Refining a nanobody against a bacterial iron chaperone

The target, a bacterial iron chaperone: MAAAPEPLRALLTRLRVQLSQALPDAEEVMMYGMPGFRIDGALVAGYAAFSKQCGLYIDPGAIADNAEAISALNLKATKTGVTFSAARPITDALVKTLAVASRHKKGVQGLD

The starting nanobody (VHH): QVQLVESGGGLVQPGRSLRLSCAASGYTLRDDIIAWYRQAPGKQRELVASILIGDKAYYADSVKGRFTISRDNGKNTVYLQMNSLKPEDTAVYYCNVVFAGYWGQGTQVTVSS

The site combined target loop residues Tyr32, Gly33, Lys79 and Thr80 with a largely hydrophobic patch around strand residues Met34, Leu43, Ala45 and Tyr57. Several binder side chains surrounded target Tyr32, while binder Phe99 lay on the patch. Numbering runs sequentially along each chain and follows no antibody scheme. Nothing was measured in a lab; the structures and outcomes all came from a model. Each step was made on, and compared with, the best design so far, called the baseline.

The first step put isoleucine in place of binder Lys56 in CDR2 and proline in place of Ala100 in CDR3, and was predicted to be very damaging. Lys56 had no stable partner and Ala100 only grazed target Pro60, yet the variant could not be placed reliably. Proline may have distorted the backbone beside binder Phe99, but the two replacements were not separated.

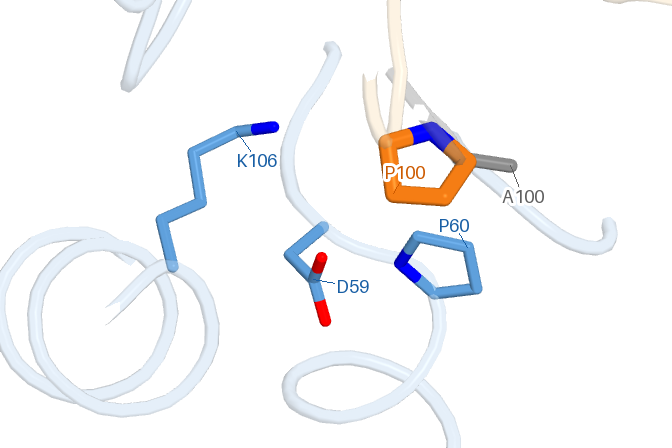
Proline (orange) in place of binder Ala100 (gray), with target Asp59, Pro60 and Lys106 in blue. Here and below, any dashes link polar atoms that lie close in one sampled model; the description keeps to bonds found in a majority of the models.

With proline in place of binder Ile53 in CDR2, the modelled interaction got stronger. Isoleucine had rested on target Tyr57, whereas proline met both Tyr57 and Phe50. Binder Asp32 also gained a hydrogen bond to target Thr80, and binder Ile33 reached target Tyr57. A compact, rigid ring plausibly suited these aromatic neighbours. This became the baseline.

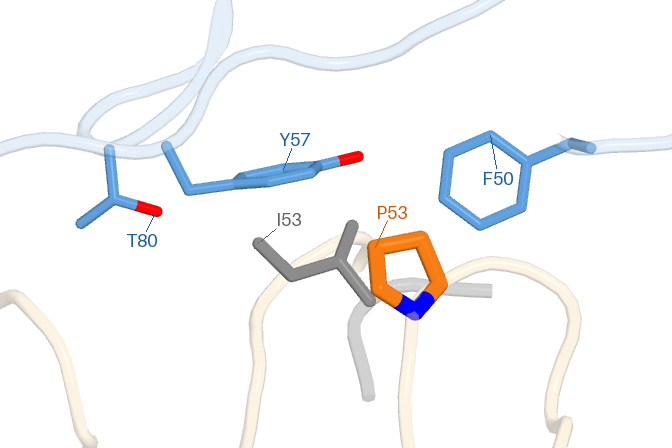
Proline in place of binder Ile53, with target Phe50, Tyr57 and Thr80.

Asparagine in place of both binder Ile33 in CDR1 and Phe99 in CDR3 made binding far less likely, by the model. Ile33 had touched target Tyr32, Met34 and Tyr57, and Phe99 had covered target Met34, Leu43, Ala45, Tyr57, Ile58 and Thr80. No dependable complex emerged, probably because polar amides matched this greasy surface poorly.

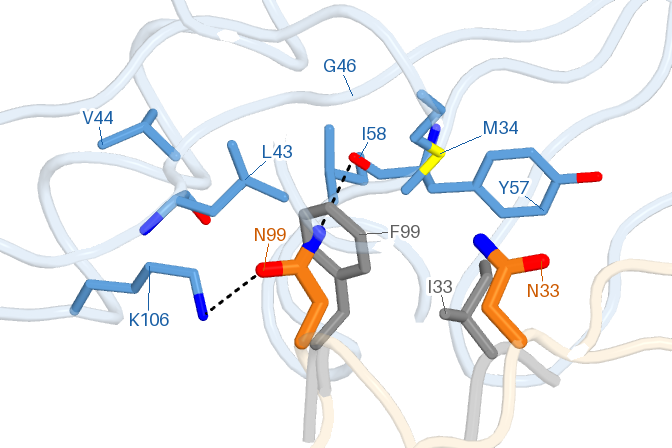
Asparagine in place of binder Phe99 and Ile33, with target Met34, Leu43, Tyr57 and Ile58.

Glutamate in place of binder Pro53 was predicted to be severely damaging. It stayed against target Phe50 and hydrogen bonded to target Gln53 and Tyr57, and binder Leu52 reached Phe50 too. However, proline's packing against Tyr57 was gone, and binder Ile33 left target Tyr32. The new bonds may not have repaid the cost of stripping water from a charge.

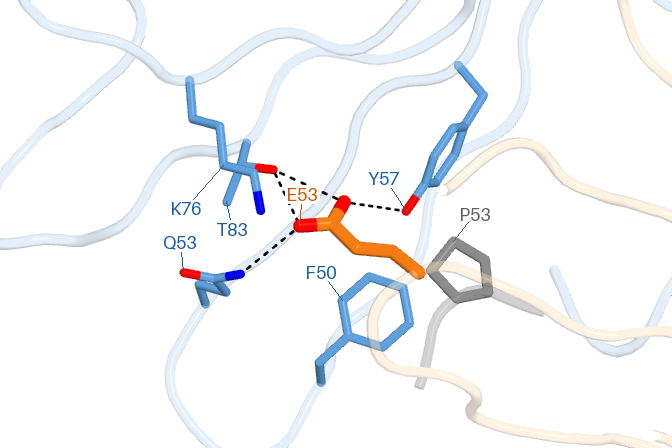
Glutamate in place of binder Pro53, with target Phe50, Gln53 and Tyr57.

Next came serine in place of binder Phe99, and the modelled interaction got much weaker. No convincing bound arrangement was found. A small polar side chain presumably could not cover the hydrophobic patch as the phenyl ring had.

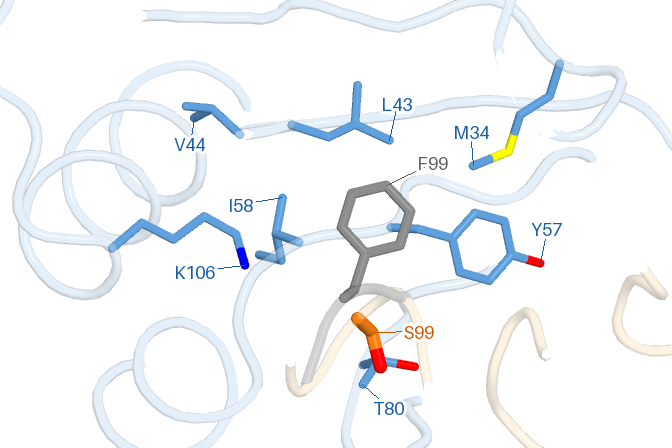
Serine in place of binder Phe99, overlaid on the earlier design's pose, with target Met34, Leu43, Tyr57 and Ile58.

Phenylalanine in place of binder Tyr58 in CDR2, together with isoleucine in place of Phe99, was predicted to be very damaging. Binder position 58 kept its contacts with target Tyr32 and Gly33. Ile99 retained the backbone hydrogen bond to target Lys106 but missed target Met34 and Ala45, which suggested, without proving, that the trouble lay there.

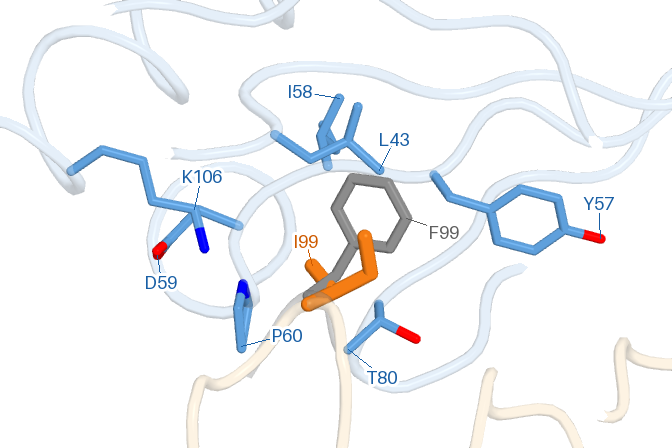
Isoleucine in place of binder Phe99, with target Leu43, Tyr57, Ile58 and Lys106.

Threonine in place of binder Ile33 was predicted to be tolerated, with no real change. It only brushed target Tyr32 and Met34 and lost Tyr57, while binder Leu52 picked up target Met34, perhaps compensating. The baseline kept isoleucine.

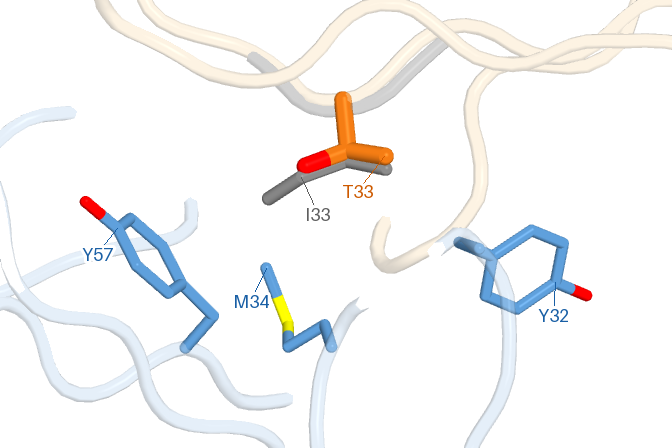
Threonine in place of binder Ile33, with target Tyr32, Met34 and Tyr57.

With glutamate in place of binder Asp31 in CDR1 and valine in place of Ala100, the design was less likely to bind, by the model. Position 31 still leaned on target Thr78, and position 100 still skimmed target Pro60 and Thr80. Elsewhere, binder Ile33 lost target Tyr32, and binder Phe99 traded target Met34 for Val44 and Lys106. That shift may explain the loss, though neither replacement could be singled out.

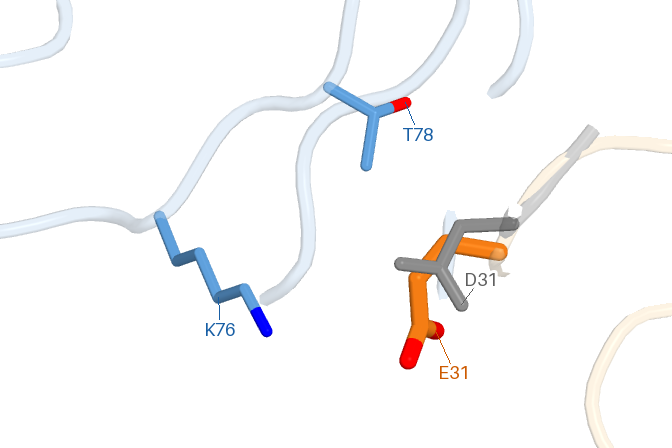
Glutamate in place of binder Asp31, with target Lys76 and Thr78.

Methionine in place of binder Pro53 weakened the modelled interaction. It touched target Phe50 and Thr83, but a backbone hydrogen bond to target Tyr57 replaced the packing against that residue. As with glutamate, a long, flexible side chain seemed a poorer fit than proline.

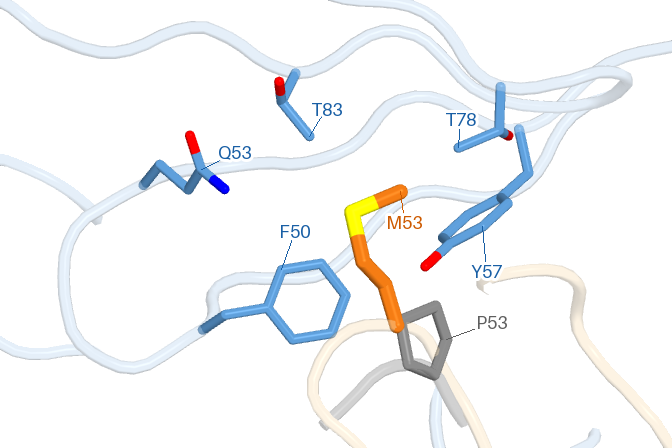
Methionine in place of binder Pro53, with target Phe50, Tyr57 and Thr83.

Aspartate in place of binder Tyr58 was predicted to be advantageous. It met the same target residues, Tyr32 and Gly33, while binder Tyr37 stopped packing against Tyr32 and binder Ser50 lost its hydrogen bond to that residue's backbone. These contacts did not explain the gain. Asp58 joined Pro53 in the baseline.

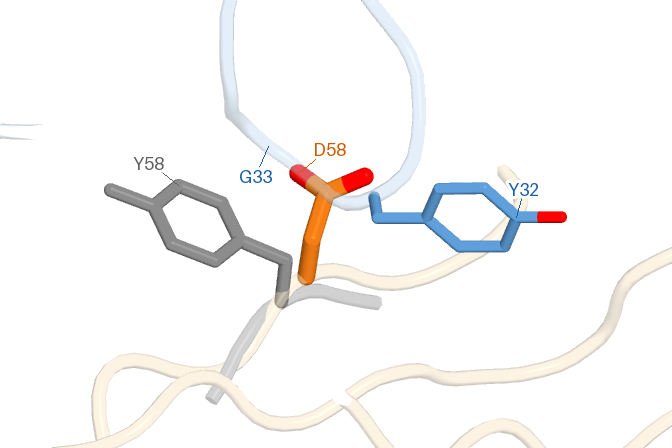
Aspartate in place of binder Tyr58, with target Tyr32 and Gly33.

Histidine in place of binder Tyr27 and phenylalanine in place of Ile33, both in CDR1, left the modelled interaction much weaker. His27 still lay against target Lys79, but Phe33 kept only target Met34, losing Tyr32 and Tyr57. New contacts elsewhere, including a backbone hydrogen bond from binder Gly26 to target Lys79, did not compensate. The ring may have been too bulky for position 33, although histidine could have contributed.

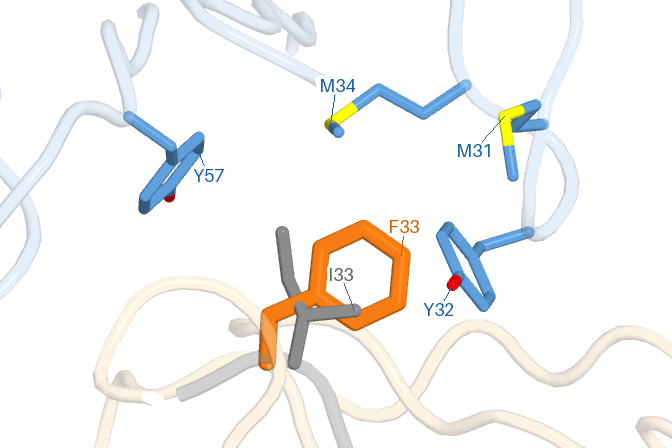
Phenylalanine in place of binder Ile33, with target Met31, Tyr32, Met34 and Tyr57.

By the model, threonine in place of binder Ala35 in CDR1 made binding far less likely. Both residues sat against target Tyr32, and binder Ser50 and Lys56 even gained hydrogen bonds to the target backbone at Tyr32 and Gly33, respectively. Possibly the branched side chain crowded the space that alanine left for the tyrosine.

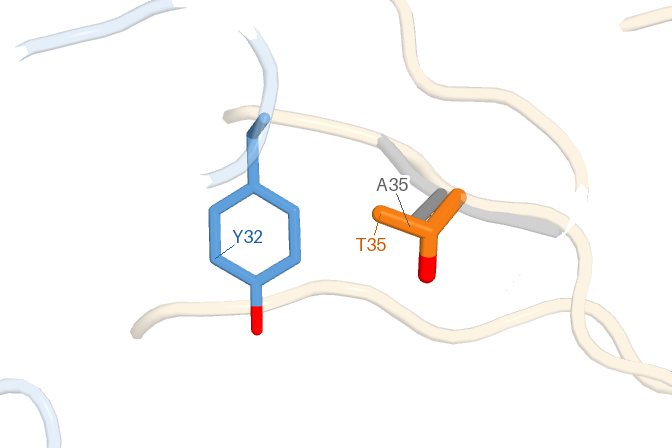
Threonine in place of binder Ala35, with target Tyr32.

Glutamate in place of binder Asp32 in CDR1, with arginine in place of Lys56, strengthened the modelled interaction. Glu32 preserved the packing and hydrogen bond with target Thr80. Where lysine had only grazed target Gly33, arginine hydrogen bonded to the backbone of target Ala49. Its longer reach may have helped, but the gain belonged to the pair, and both entered the baseline.

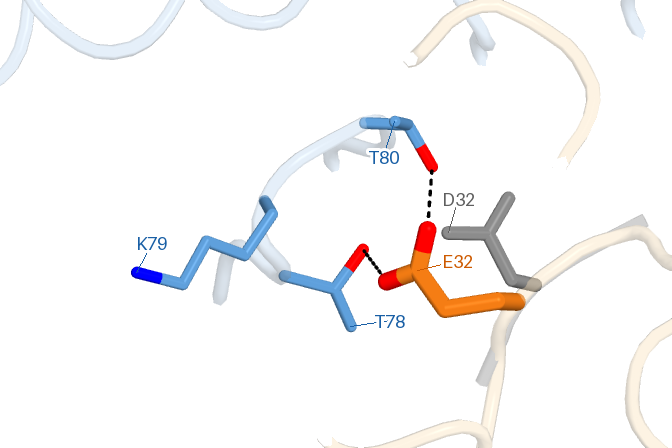
Glutamate in place of binder Asp32, with target Thr78, Lys79 and Thr80.

Histidine in place of binder Leu52 in CDR2 was predicted to be damaging. It kept leucine's contact with target Met34 and added a hydrogen bond to the backbone of target Tyr32, but binder Arg56 lost its bond to target Ala49. That loss, or a more polar group beside methionine, may have been responsible.

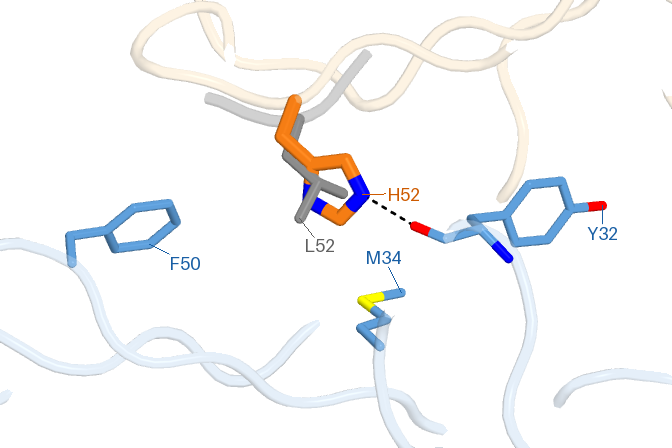
Histidine in place of binder Leu52, with target Tyr32, Met34 and Phe50.

Asparagine in place of binder Ser50 in CDR2 left the modelled interaction about the same. It touched target Tyr32 as serine had and added a hydrogen bond to its backbone, which perhaps merely replaced one to water. Serine stayed in the baseline.

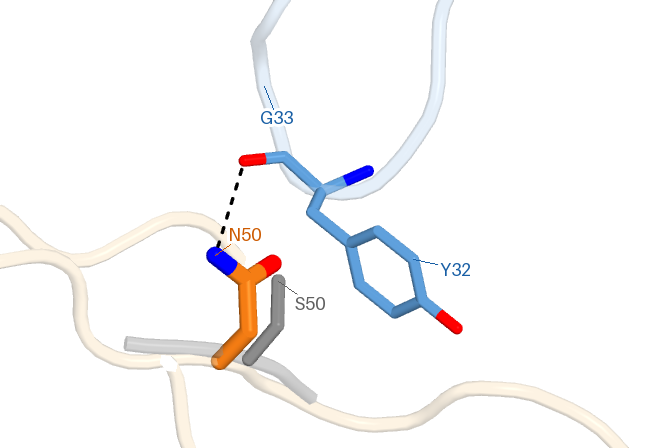
Asparagine in place of binder Ser50, with target Tyr32 and Gly33.

With tryptophan in place of binder Leu52, the modelled interaction got much weaker. The indole reached beyond target Met34 to Ala48, Phe50 and Tyr57, and binder Glu32 gained bonds to the target backbone at Lys79 and Thr80. Meanwhile binder Ile33 lost target Met34, and target Tyr32 lost its packing with binder Ala35 and its hydrogen bond with binder Tyr37. The added bulk apparently levered the binder away from that tyrosine.

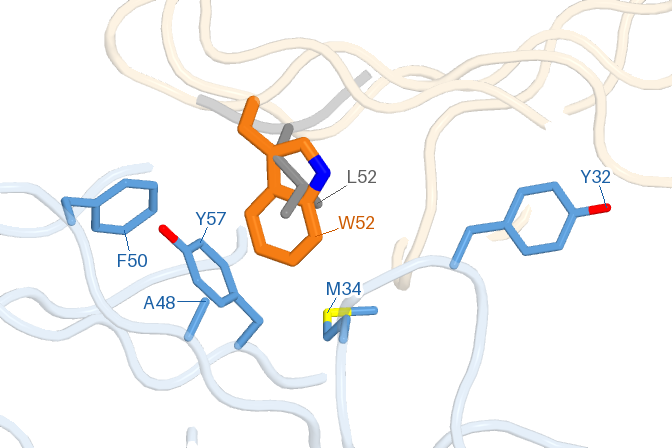
Tryptophan in place of binder Leu52, with target Tyr32, Met34, Ala48, Phe50 and Tyr57.

Isoleucine in place of binder Phe99, this time alone, was predicted to be highly damaging. It held on to target Tyr57, Ile58 and Thr80 and the bond to Lys106, but no longer reached Met34, Leu43 or Ala45. Hydrophobicity seemed insufficient without the ring's size and shape.

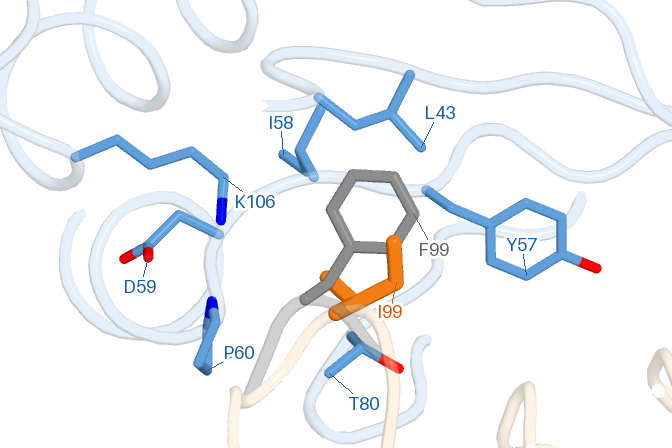
Isoleucine in place of binder Phe99, with target Leu43, Tyr57, Ile58 and Thr80.

Alanine in place of binder Glu32 was predicted to be tolerated, making little difference even though the packing and hydrogen bond with target Thr80 disappeared. This suggested that the glutamate contributed little, and that Arg56 may have mattered more in their earlier pairing. The baseline kept Glu32.

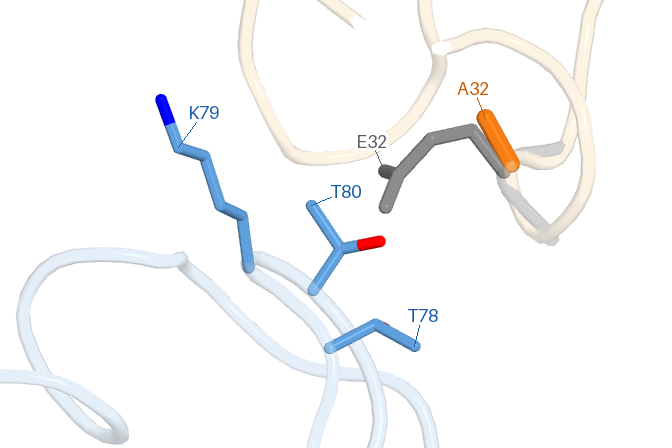
Alanine in place of binder Glu32, with target Thr78, Lys79 and Thr80.

The best design overall carried proline in place of Ile53, aspartate in place of Tyr58, glutamate in place of Asp32 and arginine in place of Lys56. By the model, it was far more likely to bind than the starting nanobody, and its interface was predicted with confidence.

Its sequence: QVQLVESGGGLVQPGRSLRLSCAASGYTLRDEIIAWYRQAPGKQRELVASILPGDRADYADSVKGRFTISRDNGKNTVYLQMNSLKPEDTAVYYCNVVFAGYWGQGTQVTVSS

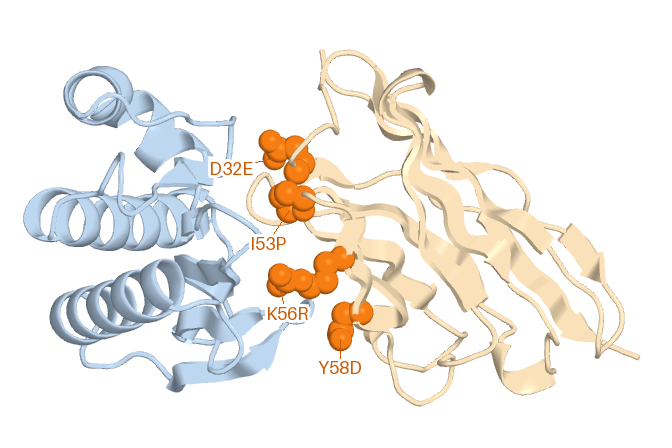
The whole final complex, with the target pale blue, the binder pale orange and side chains that differ from the start as orange spheres.

For this target, the predictions favored two anchors. One was binder Phe99, spreading an aromatic ring across the hydrophobic patch while its backbone bonded to target Lys106. The other was a cradle for target Tyr32, formed by binder Ala35, Ser50, Asp58 and Val98 with framework residues Tyr37 and Leu47, in which position 35 was best kept small. In the binder's CDR2, they favored a medium aliphatic residue at 52, proline at 53 against target Phe50 and Tyr57, aspartate at 58 and probably arginine at 56. Binder positions 32, 33 and 50 had some latitude, accepting alanine, threonine and asparagine, respectively.

The predictions argued against smaller or polar residues at binder position 99, long flexible ones at 53, and extra bulk at 35, 52 and possibly 33. Added hydrogen bonds were no guarantee of stronger predicted binding, particularly when packing around target Tyr32, Met34 or Tyr57 was given up for them.